Mutations in a nanobody designed against a NifB/NifX family protein

The target was a NifB/NifX family molybdenum-iron cluster-binding protein from Bacteroidota, possibly a single domain of the full protein.

Target sequence: MKIAIAASENHVKSQVDPHFGRCDWYCFFDTDTKQIEFVENTFRHHIEKAGCEAVDFMSGTGINIAIAGRFGSKVVEAFRANKIQMIVPEKAKTIEEIINQIK

Starting nanobody (VHH), 120 residues: QVQLQESGGGLVQPGGSLRLSCTASESLSDFYITGWYRQISGKERELVARIYGGNGRTDYSDSVKGRFTITRDNTKNTVYLQMNSLKRGDTAVYYCNAGRVVSKRPEEIWGQGTQVTVSS

Predicted complex (target, then binder):
């Protein structure tokens, strides 16, 4: 299972970002291999298209689950169409805390 | 550096068919998305079709849906655009496009373009 986590910085002690489409980084976690990778969200600079471009990127990576503090309505619509589950943590958490809860 | 080479453009009558090819210099498995855009003279470049990495899902613009088919052959590192029932409004330069992650950054790559002309 592949998981994308919106991240404020490119390390596991950073916070889950409140905005999926405008976060600075995405943390990818593979629950089978336990691999963790960070990818810069270069799409955040494309003001009108940031969410749509991030969705296109995520759809191409084969993730099953996306985690962020909030998802915009267009992102929600696209992720439902692509069968990507969206999770909003109940309280502020670090990337490390999310990963440890899944392990 | 990764390069995209388009071929298959040309002159065709309305109602005719063409198949465009886009060959990548590296494995297609490294790309999260590949596709075709076109630029009609006097207009901005627009999406025609795209195919996602991994599962091979496809998207088409409304103007080509049902007439054009995008496919991918990973063994030849080639993406195809089969264009059927061509109309004069399909006349454009067609560009291959792909995205991959390099050094933790998504990057976009474009081919040089191939001309498709639909004229009687």
């Amino acid at each position: 299972m592949k998981i994308a986590i919106a991240a404020s910085e490119n390390h596991v002690k950073s916070q889950v970002d409140p905005h999926f489409g405008r976060c600075d980084w995405y943390c990818f976690f593979d629950t089978d291999t336990k691999q963790i990778e960070f990818v810069e969200n270069t799409f955040r600079h494309h003001i009108e298209k940031a969410g749509c471009e991030a969705v296109d990127f995520m759809s191409g990576t084969g993730i099953n689950i996306a985690i962020a503090g909030r998802f915009g309505s267009k992102v929600v619509e696209a992720f439902r169409a692509n069968k990507i589950q969206m999770i909003v943590p109940e309280k502020a958490k670090t990337i490390e805390e999310i990963i440890n809860q899944i392990k | 550096q990764v390069q995209l080479q388009e071929s298959g453009g040309g002159l065709v009558q309305p109602g005719g068919s063409l198949r465009l090819s886009c060959t990548a210099s590296e494995s297609l498995s490294d790309f999260y998305i590949t596709g075709w855009y076109r630029q009609i003279s006097g207009k901005e470049r627009e999406l025609v079709a795209r195919i996602y990495g991994g599962n091979g899902r496809t998207d088409y613009s409304d103007s080509v849906k049902g007439r054009f088919t995008i496919t991918r052959d990973n063994t030849k590192n080639t993406v195809y655009l089969q264009m059927n029932s061509l109309k004069r409004g399909d006349t454009a330069v067609y560009y291959c496009n792909a995205g991959r992650v390099v050094s933790k950054r998504p990057e976009e790559i474009w081919g040089q373009g191939t001309q498709v002309t639909v004229s009687s």

The site on the target combined strand residues W25, F38, V39 and E40 with helical residues T42, F43, D56, F57, S59, G60, T61 and N82, bordered by loop residues N10 and G62. Numbering runs sequentially along each chain and follows no antibody scheme. All structures were modelled, and the effects on binding are estimates that have not been tested by experiment. Every mutation was made in the nanobody, on the running best, which at first was the starting design.

Mutant 1. G53I+K104R was predicted to bind more tightly and became the running best. In CDR3, R104 kept the lysine's packing against target W25 and its backbone hydrogen bond with E40. In CDR2, I53 only grazed target G60, as the glycine had, but nearby binder N55 gained a hydrogen bond to the backbone of target S59. That bond may have contributed, although neither mutation could be credited separately.

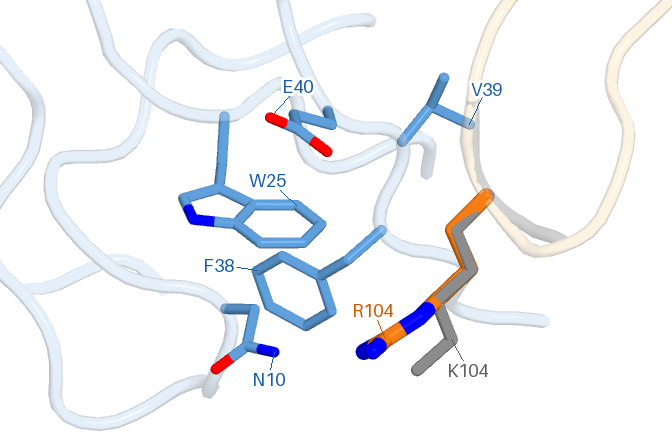
K104R beside target W25, F38, V39 and E40, with the old side chain in gray, the new one in orange and target residues in blue. In every panel, a dashed line is a polar contact in that particular model; the description keeps to bonds found in a majority of the models.

Mutant 2. Y52F left predicted affinity about the same, and the running best kept its tyrosine. This CDR2 residue had hydrogen-bonded to target D56 while lying against D56, S59 and G60. Phenylalanine lost the hydrogen bond but preserved the packing, which suggested that the ring mattered more than its hydroxyl.

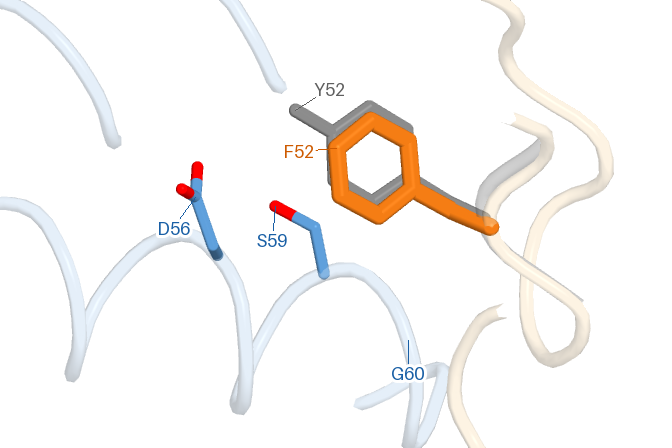
Y52F with target D56, S59 and G60.

Mutant 3. For R50N+G54Y, the predicted effect was strongly negative, and no reliable binding pose emerged. In CDR2, R50 had formed a salt bridge with target D56, and G54 a backbone hydrogen bond with target G60. Asparagine is too short and lacks the charge to replace the arginine, while tyrosine may have disturbed a close backbone approach. Either could have been responsible.

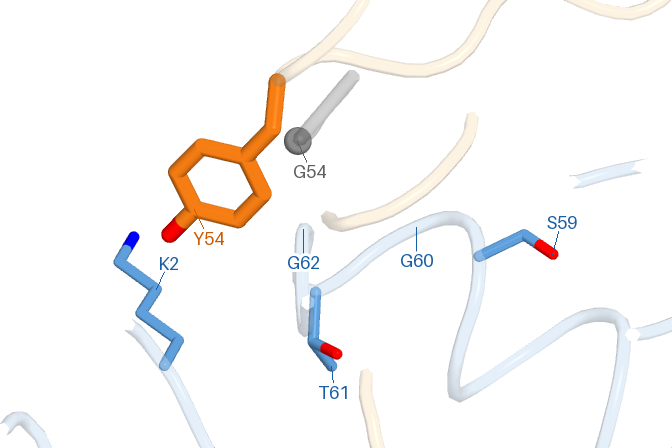
G54Y overlaid on the earlier design's pose, near target S59, G60, T61 and G62.

Mutant 4. R105L was predicted to be severely damaging. The CDR3 arginine had rested against target E40 and T42 and made a salt bridge with E40. With leucine, the complex could not be modelled with confidence. Since this was the only mutation, it pointed to a need for arginine's charge or reach beside the acidic E40.

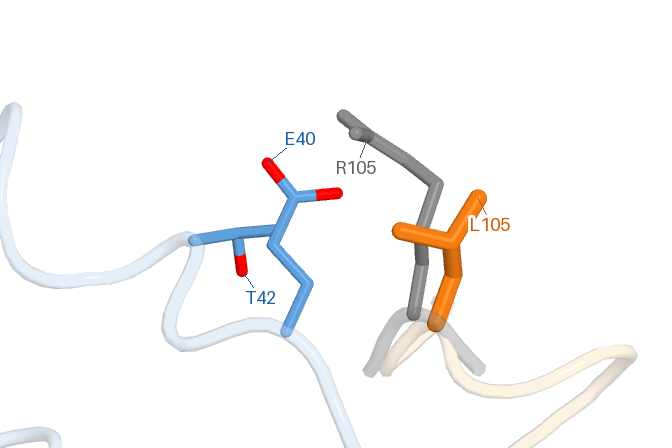
R105L with target E40 and T42.

Mutant 5. Predicted affinity fell sharply with N55Y+P106F, which had no dependable pose. CDR2 residue N55 had bonded to the backbone of target S59, and CDR3 residue P106 had sat against the largely hydrophobic patch of target V39, T42, F43 and F57. Phenylalanine is also hydrophobic, but it is much larger and does not constrain the backbone as proline does. Its effect could not be separated from the loss of the N55 amide.

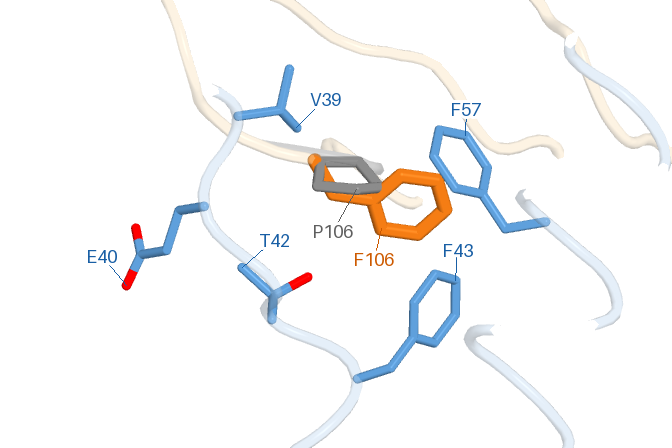
P106F among target V39, T42, F43 and F57.

Mutant 6. With R50N+R104I, the modelled interface deteriorated so far that the nanobody's placement became uncertain. The mutant again gave up the R50 salt bridge to target D56, and put a short, branched side chain where R104 had lain against target W25. R50N was common to this mutant and mutant 3, which cast suspicion on it without clearing either partner.

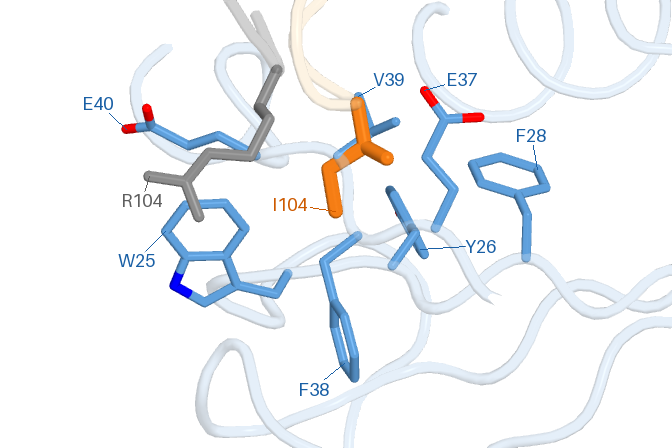
R104I overlaid on the earlier design's pose, near target W25, F38, V39 and E40.

Mutant 7. Y52N+R105S was predicted to bind far more weakly, with no trustworthy pose. It removed both the ring covering target D56, S59 and G60 and the salt bridge to target E40. Small polar side chains were unlikely to replace either. Because losing R105 had been enough in mutant 4, the result said little about N52 itself.

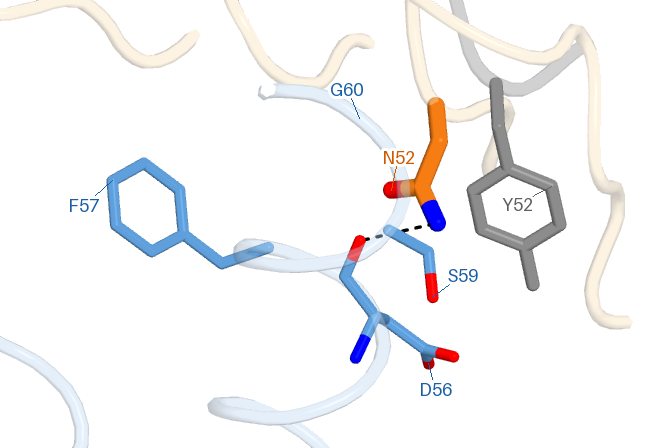
Y52N with target D56, F57, S59 and G60.

Mutant 8. The predicted effect of Y52F+R57L was heavily negative, and the model settled on no convincing complex. R57, in CDR2, had hydrogen-bonded to target N82, which a leucine side chain cannot do. Y52F alone had been tolerated on this same background, so R57L was the likely cause, possibly aggravated by losing the tyrosine's bond to target D56 at the same time.

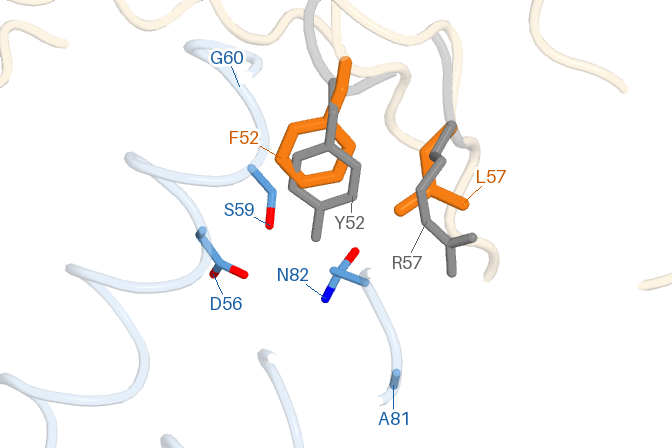
Y52F+R57L overlaid on the earlier design's pose, with target D56, S59, G60 and N82.

Mutant 9. R57N+P106Q brought a steep fall in predicted affinity and left the pose unresolved. Asparagine can form hydrogen bonds, but may have been too short to reach target N82 as R57 had. Glutamine replaced the compact proline ring with a flexible polar chain, a doubtful match for target V39, F43 and F57. The two effects could not be disentangled.

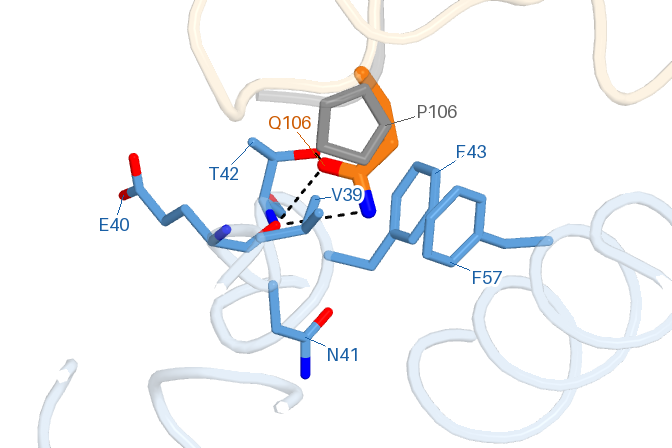
P106Q with target V39, T42, F43 and F57.

Mutant 10. V101P+R105Q was predicted to be highly damaging and gave no credible pose. In CDR3, V101 had made hydrophobic contact with target V39 and F57, and proline there may have bent the loop. Glutamine at 105 offered hydrogen bonding but no charge to pair with target E40, which fitted the earlier losses at that position without isolating the cause.

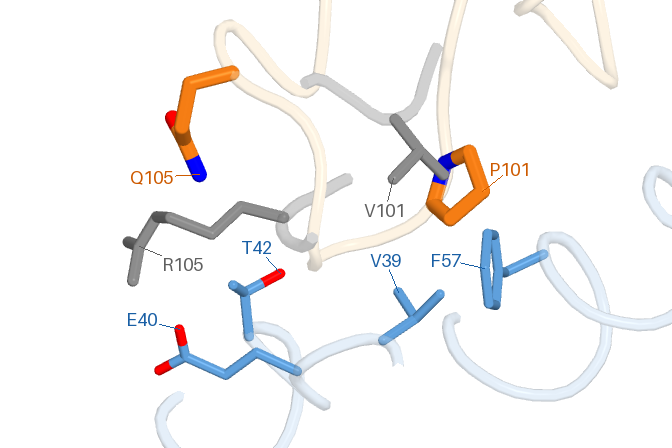
V101P+R105Q overlaid on the earlier design's pose, with target V39, E40, T42 and F57.

Mutant 11. N55G was predicted to bind much more weakly, and its position on the target was no longer well defined. It removed the side chain at the position that had bonded to the backbone of target S59. The starting design had lacked that bond and still docked, so its loss may not have been the whole reason. Glycine between binder G54 and G56 probably also made CDR2 more flexible.

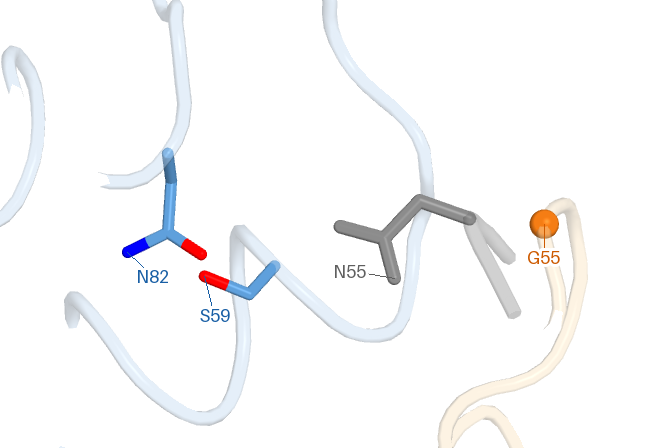
N55G overlaid on the earlier design's pose, near target S59 and N82.

Mutant 12. Predicted affinity fell with V101L+R104S, and the running best stayed as it was. L101 touched target V39 and F57 just as valine had. S104 kept the backbone bond with target E40 and added a hydrogen bond to the backbone of F38, but no longer lay against W25. The lost contact with the tryptophan was a plausible cost, though the bulkier leucine may also have fitted less well.

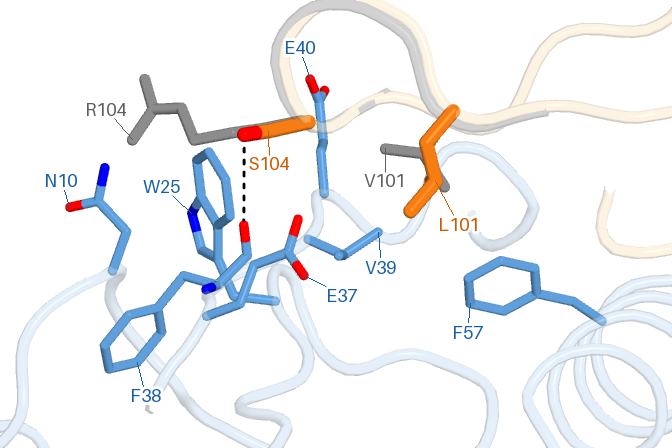
V101L+R104S with target W25, F38, V39, E40 and F57.

Mutant 13. G99R was predicted to be advantageous and was carried forward into the running best. Neither glycine nor arginine at this CDR3 position made lasting contact with the target, but binder I33 now packed against target D56. The benefit was presumably indirect, perhaps through a less flexible CDR3 or added positive charge toward an acidic site.

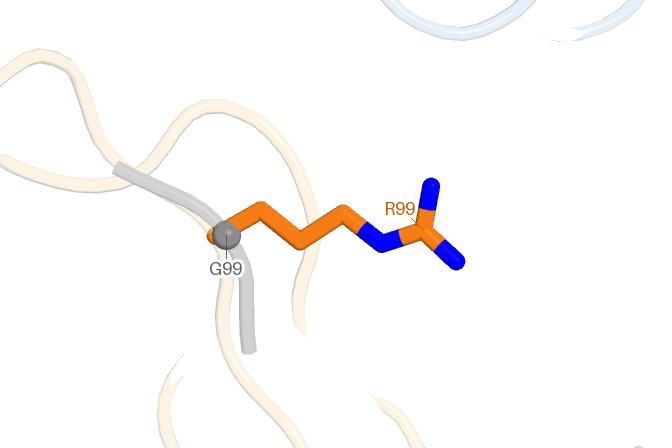
G99R, with no target residue near enough to be drawn.

Mutant 14. The modelled interface deteriorated severely with Y32S+R105H, leaving no reliable pose. In the running best, Y32 of CDR1 had covered target F57, G60 and T61, a surface that serine is too small to span. Histidine, shorter than arginine and mostly uncharged at neutral pH, was unlikely to sustain the salt bridge to target E40. Either loss might have sufficed.

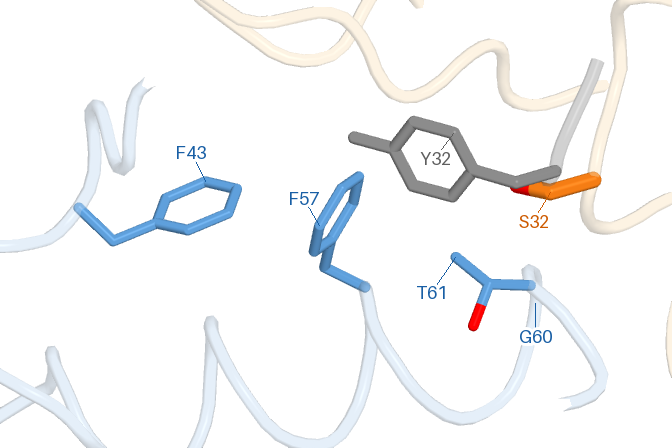
Y32S with target F43, F57, G60 and T61.

Mutant 15. Y32R+R104K had a large negative predicted effect and could not be placed with confidence. Lysine at 104 had already contacted target W25 and E40 in the starting design, so suspicion fell mainly on Y32R, which put a charge where an aromatic ring had met target F57, G60 and T61. The return to lysine may still have added to the loss.

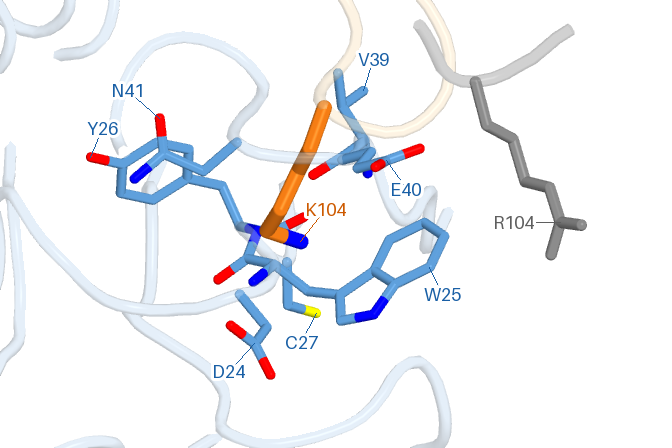
R104K overlaid on the earlier design's pose, near target W25, V39 and E40.

Mutant 16. Predicted affinity rose with D30N+T58I, and both mutations joined the running best. Neither position 30 in CDR1 nor position 58 in CDR2 touched the target consistently, before or after, so the contacts did not explain the gain. Removing a negative charge or altering loop support were possibilities, with neither mutation tested alone.

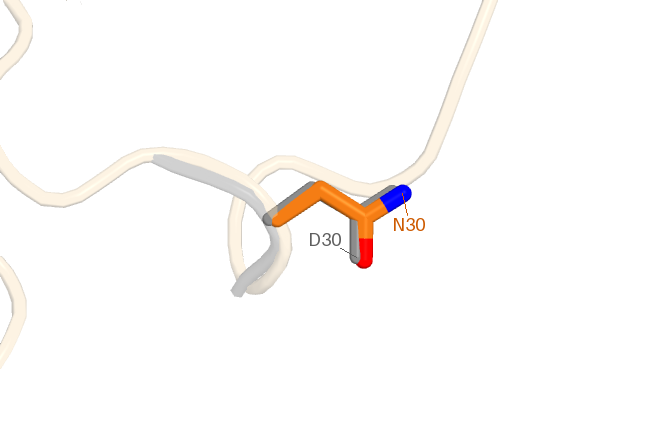
D30N, with no target residue within drawing range.

Mutant 17. R104N was predicted to bind far more weakly, and the nanobody shifted on the target. R104 had lain against target W25 and F38 and shared a backbone bond with E40. N104 instead hydrogen-bonded to target K2 and E37 and touched F28. Binder Y32 gained contact with target D56, and binder V101 with G60 and T61, but the R50 salt bridge to D56 and the packing of Y52 on S59 and G60 disappeared. A long side chain at 104 thus seemed to help hold the original arrangement, although serine had not caused such a shift.

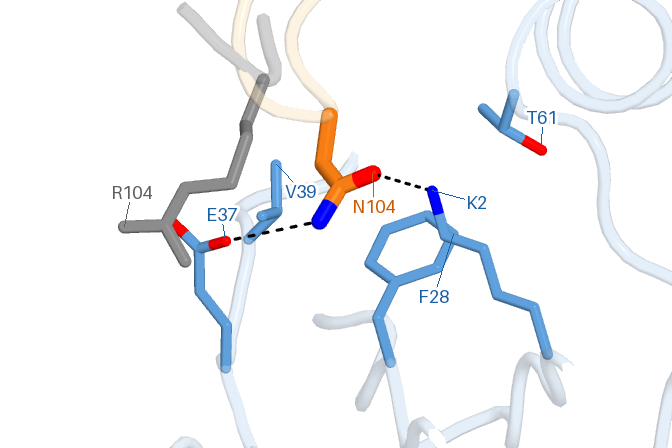
R104N with the old and new binders superimposed, near target K2, F28 and E37.

Mutant 18. With L28I+Y52F the modelled interface improved, and this mutant became the running best. F52 again kept the packing on target D56, S59 and G60 without the hydrogen bond. Position 28, in CDR1, had no persistent target contact as either residue. Since Y52F had been neutral earlier, L28I may have helped by adjusting its loop, but the background had changed and the contacts offered no explanation.

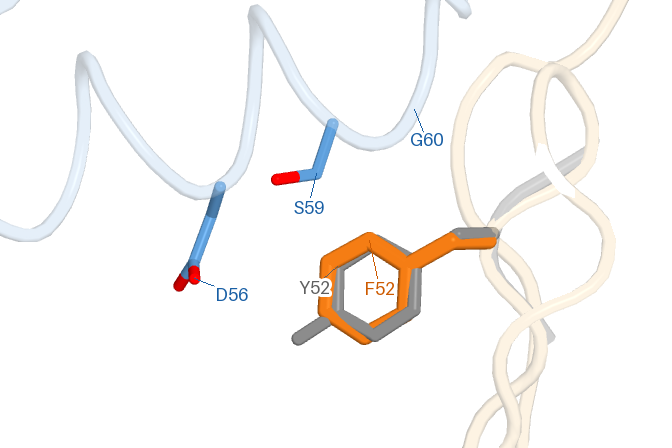
Y52F beside target D56, S59 and G60.

Mutant 19. The predicted effect of Y32V was negative, and it was not kept. Tyrosine had packed against target F57 and G60, while valine touched both and T61 as well. Reaching an additional residue therefore did not ensure a better fit. A broad aromatic ring probably covered this surface better than a small branched side chain.

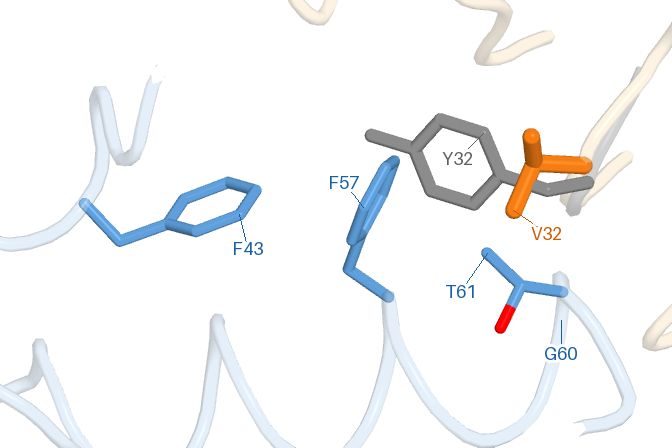
Y32V with target F43, F57, G60 and T61.

The best design overall was mutant 18, carrying L28I+D30N+Y52F+G53I+T58I+G99R+K104R. It was predicted to bind far more tightly than the starting nanobody, with a confidently modelled interface.

Final sequence: QVQLQESGGGLVQPGGSLRLSCTASESISNFYITGWYRQISGKERELVARIFIGNGRIDYSDSVKGRFTITRDNTKNTVYLQMNSLKRGDTAVYYCNARRVVSRRPEEIWGQGTQVTVSS

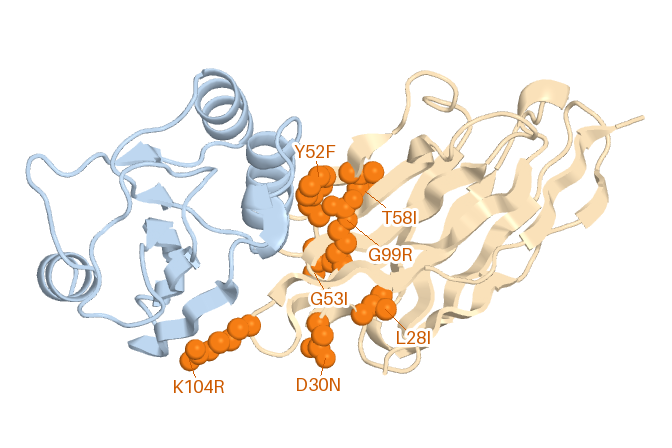
The whole final complex, with the target in pale blue, the nanobody in pale orange and side chains that differ from the start as orange spheres.

The predictions favored a binder with positive charge facing the target's acidic residues: R105 against E40 and, on less direct evidence, R50 against D56. They also favored a long basic side chain at binder position 104, lying along target W25 and F38 while its backbone paired with E40. Between these anchors, compact hydrophobic V101 and P106 covered the patch around target V39 and F57, though neither was mutated alone.

Along the target helix, the preferred side chains were aromatic: binder Y32 over F57 and G60, and tyrosine or phenylalanine at 52 over D56, S59 and G60, with I33 also touching D56. CDR2 supplied hydrogen bonds from the G54 backbone to target G60, from N55 to the S59 backbone and from R57 to N82.

The clearest mutations to avoid were R105L, R104N, N55G and, less severely, Y32V. Replacing R50, G54, R57 or P106 also looked risky, but only as judged from paired mutations. The predicted gains came from mutants that preserved the main side-chain packing and salt bridges while making conservative substitutions at the interface or changing loop residues with little or no target contact.